Engineer: The target is the flagellar protein FlgN from Candidatus Brocadiales: MENLNTANREEMLSYLTRKQEYYGRILKLTEQQDEAILSNNTEKLNLITTEKENCIQEIKRLDKLNIRAYEELSTNNNRLKQDKQLYPLLNQLQSTITKIQNYDLNSISKLDSSVRNTKGRLNGLNKRMRAQKSMRHQKFLSPRFVDVLH

The starting design is a 74-residue minibinder: MSEDIFKFVFGLQYFDAIKSQKKFIEKNIKKLKKEIKKVNDDPELKKELKKQLEEEAKDDEKAEKFVEELFKKV

The two are predicted to dock like this:
């Protein structure tokens, strides 16, 4: 019993450490995402989003390969709070994931606002420019004013 | 710490949120490029669109950079 718990602990440490490596990479990519949006670098944005998806797939693979550690972590909260290696690592994971979420929300909000604003501006400009062209044509094609001069 | 830490680490909702965000970002980048392409063949529309976006971005350094980059090479 106690020896199995020790082996599970080592598996949990390895699993969480590998997980943190991928979340760390996602965080770094997410920070670059904000800069790529600001520079309208769509090629870089596509590369970033593709690499984030790859990291997510690797995390899913880790979860499947480590299902026993996953289940143990889900059920042993009180022991985990006392563990001087596991608990700081769990806190680090939470901090990393929270930072990723905050950056993503900000980036998504900025991009959505930019799309709506640009579309609205373009629609308004199209209406104004067409009205201006129509008025110039009507000015040349209004012979009734000439008829009145007679 | 709290049960919320385990929910974050093991929550499948987070994986789905990241995937949805990726699709949303890709879609909106494509939409934005399409809107800018509408004015590439009309220099007067392009000039006026840029002017209006620059005026809206005034006093916001990040927004000013975004507008500047939007009208460089696409």
């Amino acid at each position: 019993m106690e020896n199995l718990n020790t082996a599970n602990r080592e598996e949990m440490l390895s699993y969480l450490t590998r997980k943190q490596e991928y979340y760390g990479r996602i965080l770094k990519l997410t920070e670059q995402q904000d800069e790529a949006i600001l520079s309208n670098n769509t090629e870089k944005l596509n590369l970033i989003t593709t690499e984030k998806e790859n990291c997510i797939q690797e995390i899913k693979r880790l979860d499947k390969l480590n299902i026993r550690a996953y289940e143990e972590l889900s059920t042993n909260n009180n022991r985990l709070k006392q563990d001087k290696q596991l608990y700081p690592l769990l806190n680090q994971l939470q901090s990393t994931i929270t930072k990723i979420q905050n950056y993503d929300l900000n980036s998504i909000s900025k991009l959505d606002s930019s799309v709506r604003n640009t579309k609205g501006r373009l629609n308004g400009l199209n209406k104004r420019m067409r009205a201006q062209k129509s008025m110039r044509h009507q000015k040349f094609l209004s012979p009734r004013f000439v008829d009145v001069l007679h | 710490m709290s049960e919320d830490i385990f929910k974050f680490v093991f929550g499948l909702q987070y994986f789905d949120a990241i995937k949805s965000q990726k699709k949303f970002i890709e879609k909106n980048i494509k939409k934005l490029k399409k809107e800018i392409k509408k004015v590439n063949d009309d220099p007067e529309l392009k000039k006026e669109l840029k002017k209006q976006l620059e005026e809206e971005a005034k006093d916001d350094e990040k927004a000013e950079k975004f507008v500047e980059e939007l009208f460089k090479k696409v």

How does it sit on the target?

Analyst: It has no reliable placement. All structures and binding outcomes here are predictions from modelled complexes, not measurements.

Engineer: Does D42Y/V74A do anything to binding at all?

Analyst: Not really, it's predicted to be neutral. Both replacements sit in binder loops. Y42 rests against target F140 and S142, hydrogen-bonding to the serine, while A74 finds no lasting partner. The starting design remains the incumbent.

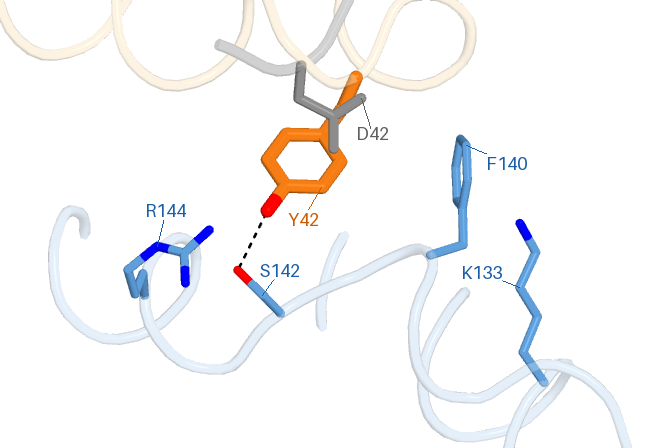
D42Y near target F140 and S142, with the old side chain gray, the new one orange and target residues blue. Here and below, any dashes link polar atoms that lie close in one sampled model; the text goes by what most predictions agree on, which may be fewer bonds.

Engineer: Does E56Y/F66M bind better or worse than the incumbent?

Analyst: Worse, by prediction, so it is dropped. Binder helix 3 loses a charge and helix 4 an aromatic ring, but without a dependable pose, contacts cannot explain the decline.

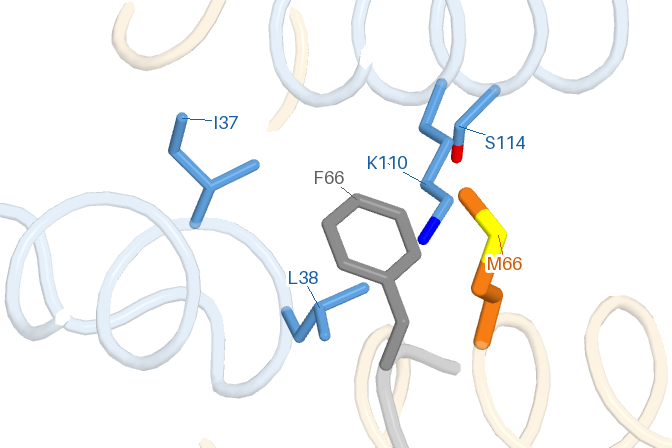
F66M with target I37, L38, K110 and S114.

Engineer: Does F24Y/E69R favour or disfavour binding?

Analyst: It is expected to do neither. In helix 2, Y24 meets target I108 and hydrogen-bonds to D112. In helix 4, R69 lies along target S39, N40 and N41, hydrogen-bonding to the S39 backbone. Despite this plausible chemistry, neither is kept.

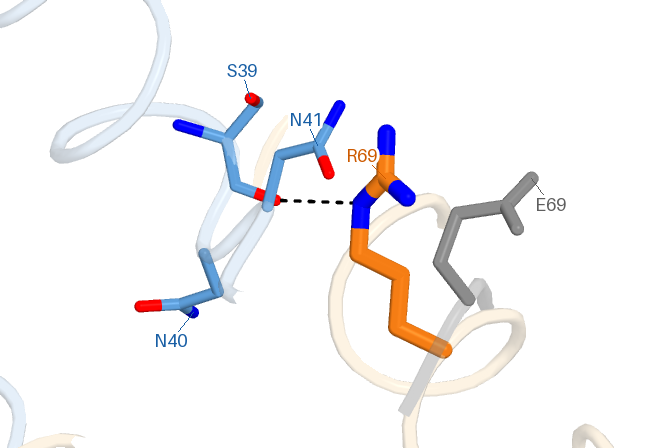
E69R near target S39, N40 and N41, with the old binder laid onto the new pose.

Engineer: Is the K31R/E56K candidate going to bind worse?

Analyst: No, about equally in the model. Binder helix 2 keeps a positive charge and helix 3 has one charge reversed. Placement stays uncertain, and the incumbent stands.

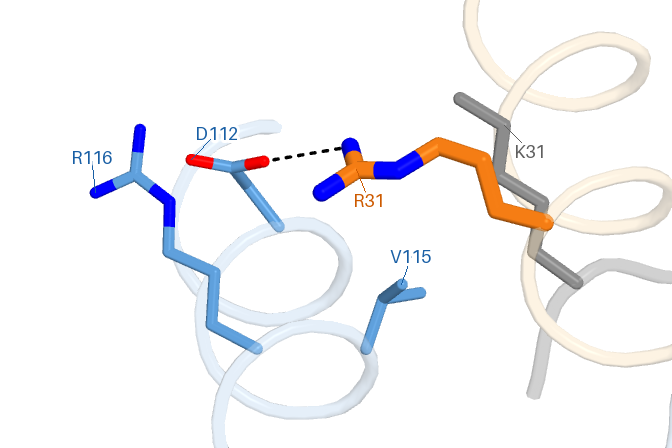
K31R with target D112, V115 and R116.

Engineer: Predict the effect of F10W/F24W on complex formation.

Analyst: It is predicted to be unaffected. Larger rings in binder helices 1 and 2 leave the pose unresolved, and neither carries forward.

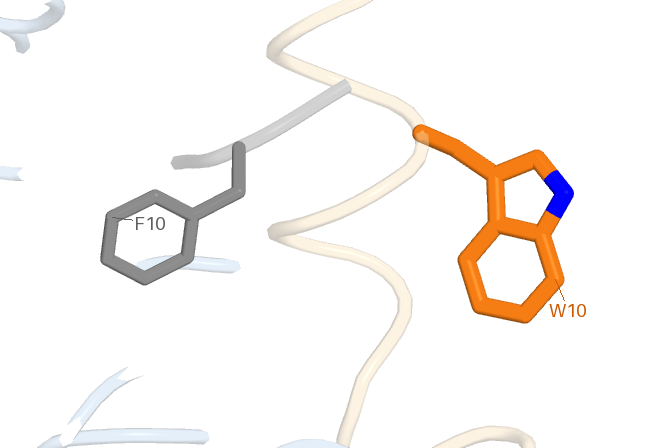
F10W, with the old binder laid onto the new pose and no target residue near enough to draw.

Engineer: Is binding gained or reduced with K33Q/E35L?

Analyst: Gained, by a large predicted margin. The binder now has a defined pose, with helix 2 setting Q33 against target T42, and L35 against target T118, K119 and L122. Leucine plausibly suits their nonpolar portions better than glutamate, which is costly to bury, though either replacement could be responsible. This becomes the incumbent.

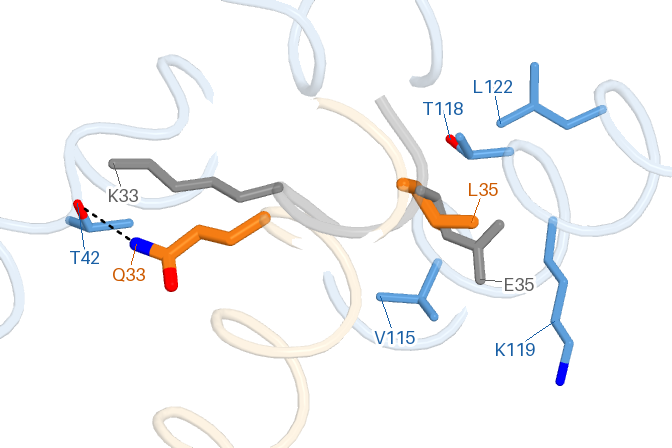
E35L and K33Q with target T42, T118, K119 and L122.

Engineer: Does I18V/Q52N affect binding?

Analyst: Yes, it's predicted to weaken it. In helix 2, I18 sits against target I56, which the shorter valine only grazes. In helix 3, N52 preserves the hydrogen bond to target R121 and adds contact with L125. That suggests lost packing at position 18 is the cost. Both are dropped.

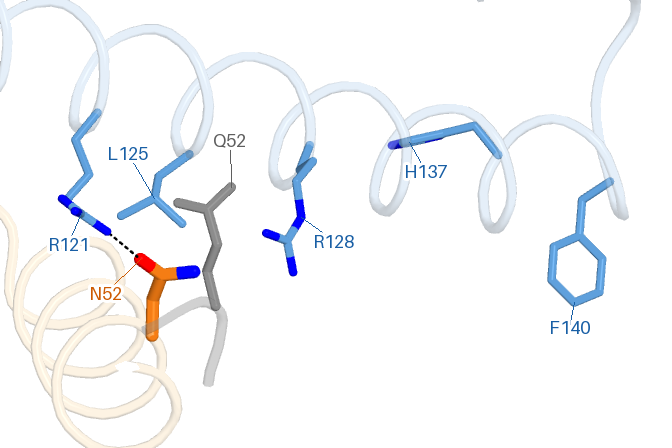
Q52N with target R121, L125 and R128.

Engineer: Tell me whether V9P/E56D leaves binding better or worse.

Analyst: Worse in the model, so the incumbent stays. Binder V9 contacts target L93 and Q94; proline loses both and may distort helix 1, since it lacks a backbone hydrogen-bond donor. Binder D56 retains the salt bridge to target R121. The pose also shifts: binder M1 leaves target Y87, while new contacts include a salt bridge from binder K22 to target E53.

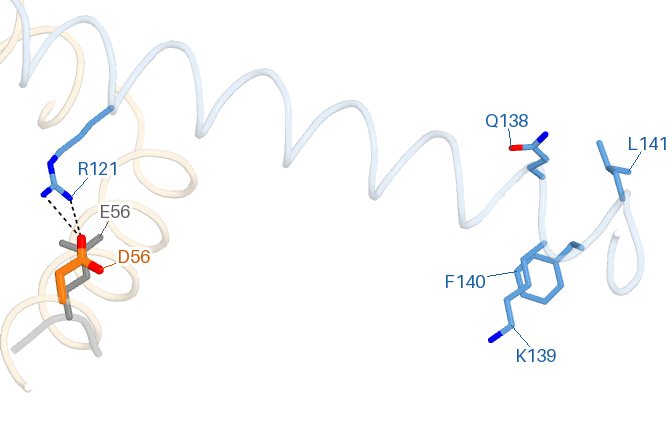
E56D with target R121, K139 and F140.

Engineer: Comment on whether L35F/E56K favours binding.

Analyst: It strongly disfavours predicted binding and is rejected. The incumbent has L35 against target T118, K119 and L122, and E56 paired with target R121; the candidate has no trustworthy pose. Phenylalanine may be too bulky, and lysine may repel R121. E56K appeared in a neutral pair earlier, but there was then no settled interface to lose.

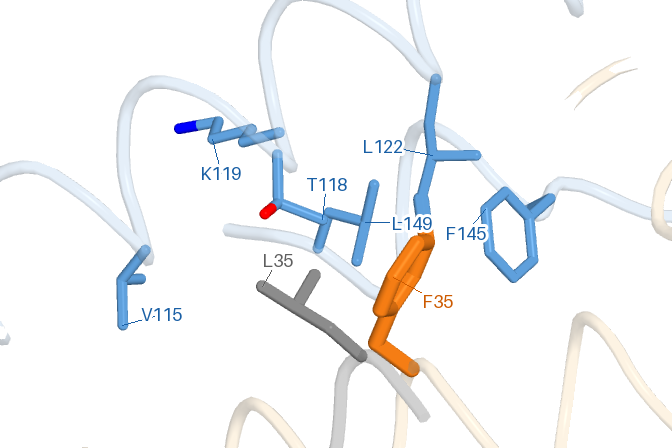
L35F with target V115, T118, K119 and L122.

Engineer: Will K22D/L45K bind worse?

Analyst: No, it's expected to bind better. In helix 2, D22 keeps the contact with target T49 and adds a salt bridge to K52, despite the target's like-charged D104 nearby. In helix 3, K45 gives up leucine's contact with target L122, retains L125 and M129, and hydrogen-bonds to N126. Lysine may fit because it combines a nonpolar stem with a polar tip. Elsewhere, binder F15, K19 and I25 gain contacts, while its L35 and L49 leave target L122. Both replacements carry forward.

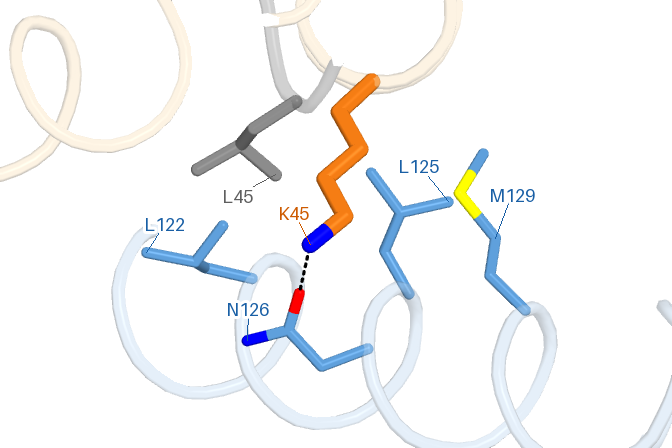
L45K with target L122, L125, N126 and M129.

Engineer: What does M1F/I18Y do to complex formation?

Analyst: It is predicted to be heavily disfavoured. Binder M1, in a loop, touches target Y87, and binder I18 touches target I56, but with both made aromatic the placement becomes unreliable. Alongside the valine result, this hints that position 18 prefers isoleucine's size, though neither candidate isolates it. The incumbent holds.

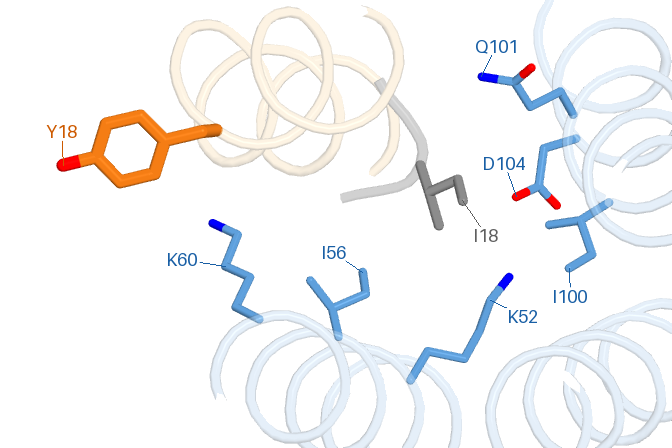
I18Y near target K52, I56 and I100, with the candidate laid onto the earlier design's pose.

Engineer: Is binding gained or reduced with K30R/L70M?

Analyst: Sharply reduced, by prediction. K30 in helix 2 contacts target T42, and L70 in helix 4 contacts target N40. Both replacements are conservative, yet the candidate loses its defined pose and is discarded. The contacts don't explain why.

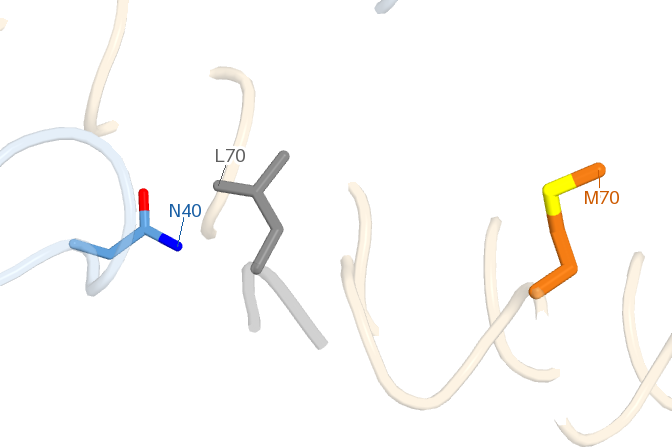
L70M near target N40, with the candidate laid onto the earlier design's pose.

Engineer: Does Q21K/L53V change binding at all?

Analyst: Yes, it greatly weakens computed binding. In helix 2, Q21 lies against target D104 and I108; lysine keeps I108, forms a salt bridge with D104 and hydrogen-bonds to S109. Position 53 in helix 3 only brushes target T118 and R121 either way. However, binder D22, I29 and L32 lose packing against target K52, L111 and S114 respectively, and binder K31 nears the target's like-charged K119. Those costs may outweigh the local gains. Neither is kept.

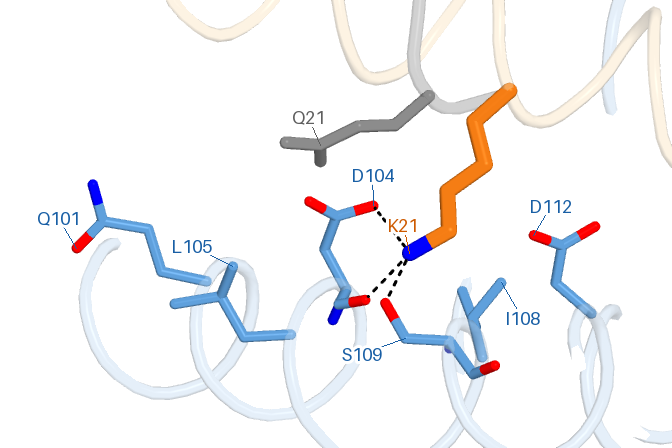
Q21K with target D104, I108 and S109.

Engineer: Is K30Y/V39Y better or worse than the incumbent?

Analyst: Far worse in predicted binding, so it is set aside. Both sit in helix 2. Y39 firms up valine's marginal contact with target L122 and hydrogen-bonds to N126, but Y30 loses target T42. Binder L35 also leaves target T118, and target L122 trades binder K38 for L49. The rings may disturb how the helix seats.

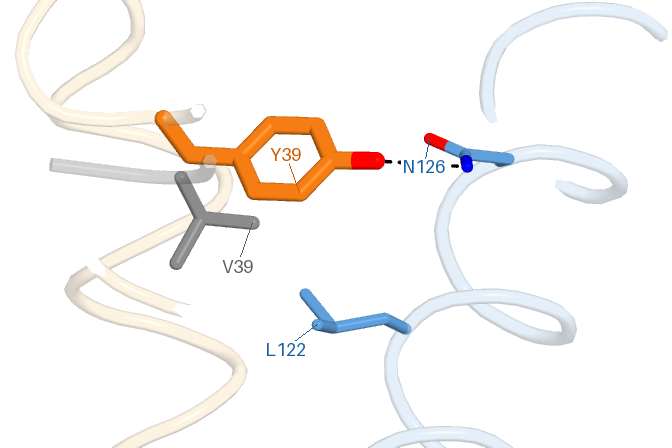
V39Y with target L122 and N126.

Engineer: Does F8M/Q52E favour or disfavour binding?

Analyst: It favours binding in the model. In helix 1, M8 covers target Q94 and I97 as phenylalanine does. In helix 3, Q52 simply rests on target R121, whereas glutamate forms salt bridges with R121 and R128 and touches L125. Binder E48 gains target M129, while binder K30 loses target T42. Charge pairing is the likeliest explanation, although M8 may contribute. This is the new incumbent.

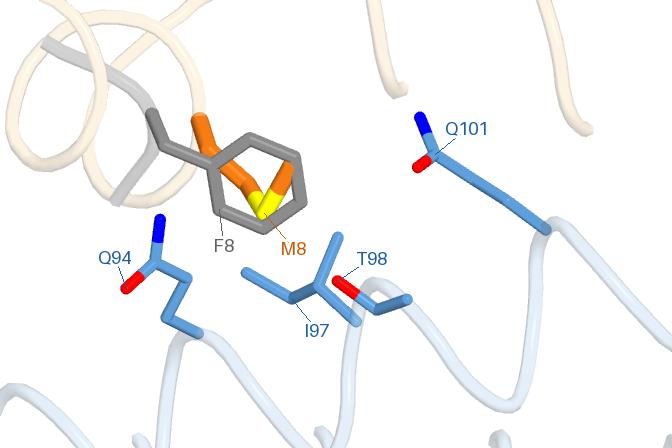
F8M with target Q94, I97, T98 and Q101.

Engineer: Is F10W/F66Y going to bind worse?

Analyst: Yes, worse, according to the prediction. In helix 1, F10 nestles among target Y15, Y70 and L73; tryptophan keeps only Y70 and adds I67. In helix 4, Y66 keeps target L38 but loses I37. Binder Y14 also leaves target Y23, and binder I18 exchanges target I56 for I100. The larger, more polar rings may fit this pose less well, and both are dropped.

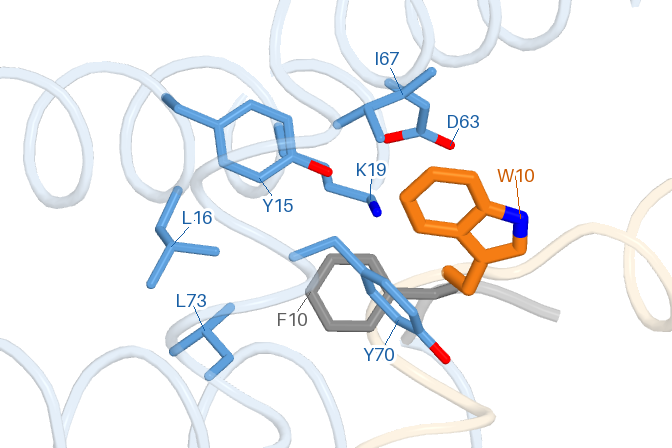
F10W with target Y15, I67, Y70 and L73.

Engineer: Which design is best overall?

Analyst: The one carrying F8M/K22D/K33Q/E35L/L45K/Q52E, which has a confidently modelled interface and is predicted to bind far better than the start: MSEDIFKMVFGLQYFDAIKSQDKFIEKNIKKLQKLIKKVNDDPEKKKELKKELEEEAKDDEKAEKFVEELFKKV

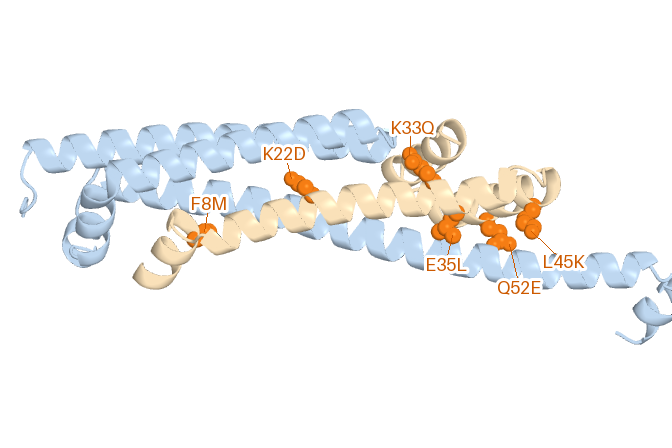
The final complex, with the target pale blue, the binder pale orange and side chains that differ from the start as orange spheres.

Engineer: What does this target want from a binder?

Analyst: The predictions favour nonpolar side chains fitted along its helices. Binder M8 and V9 cover target I97 and L93, F10 meets target Y15, Y70 and L73, and F15 and I18 share target I56. Further along, binder I25, I29 and F66 gather around target I37, and binder L35 lies on target T118 and K119.

They also favour matched polar partners: acids at binder 52 and 56 for target R121, with 52 also reaching R128; an acid at binder 22 for target K52; and hydrogen-bond donors at binder 33 and 45 for the target's N40 backbone and N126.

Because the replacements come in pairs, individual preferences remain inferences. Still, the predictions argue against proline at binder 9, resizing 18, enlarging 10, 35 or 66, and positive charge facing target R121. They also caution against adding a salt bridge or hydrogen bond at the expense of surrounding packing.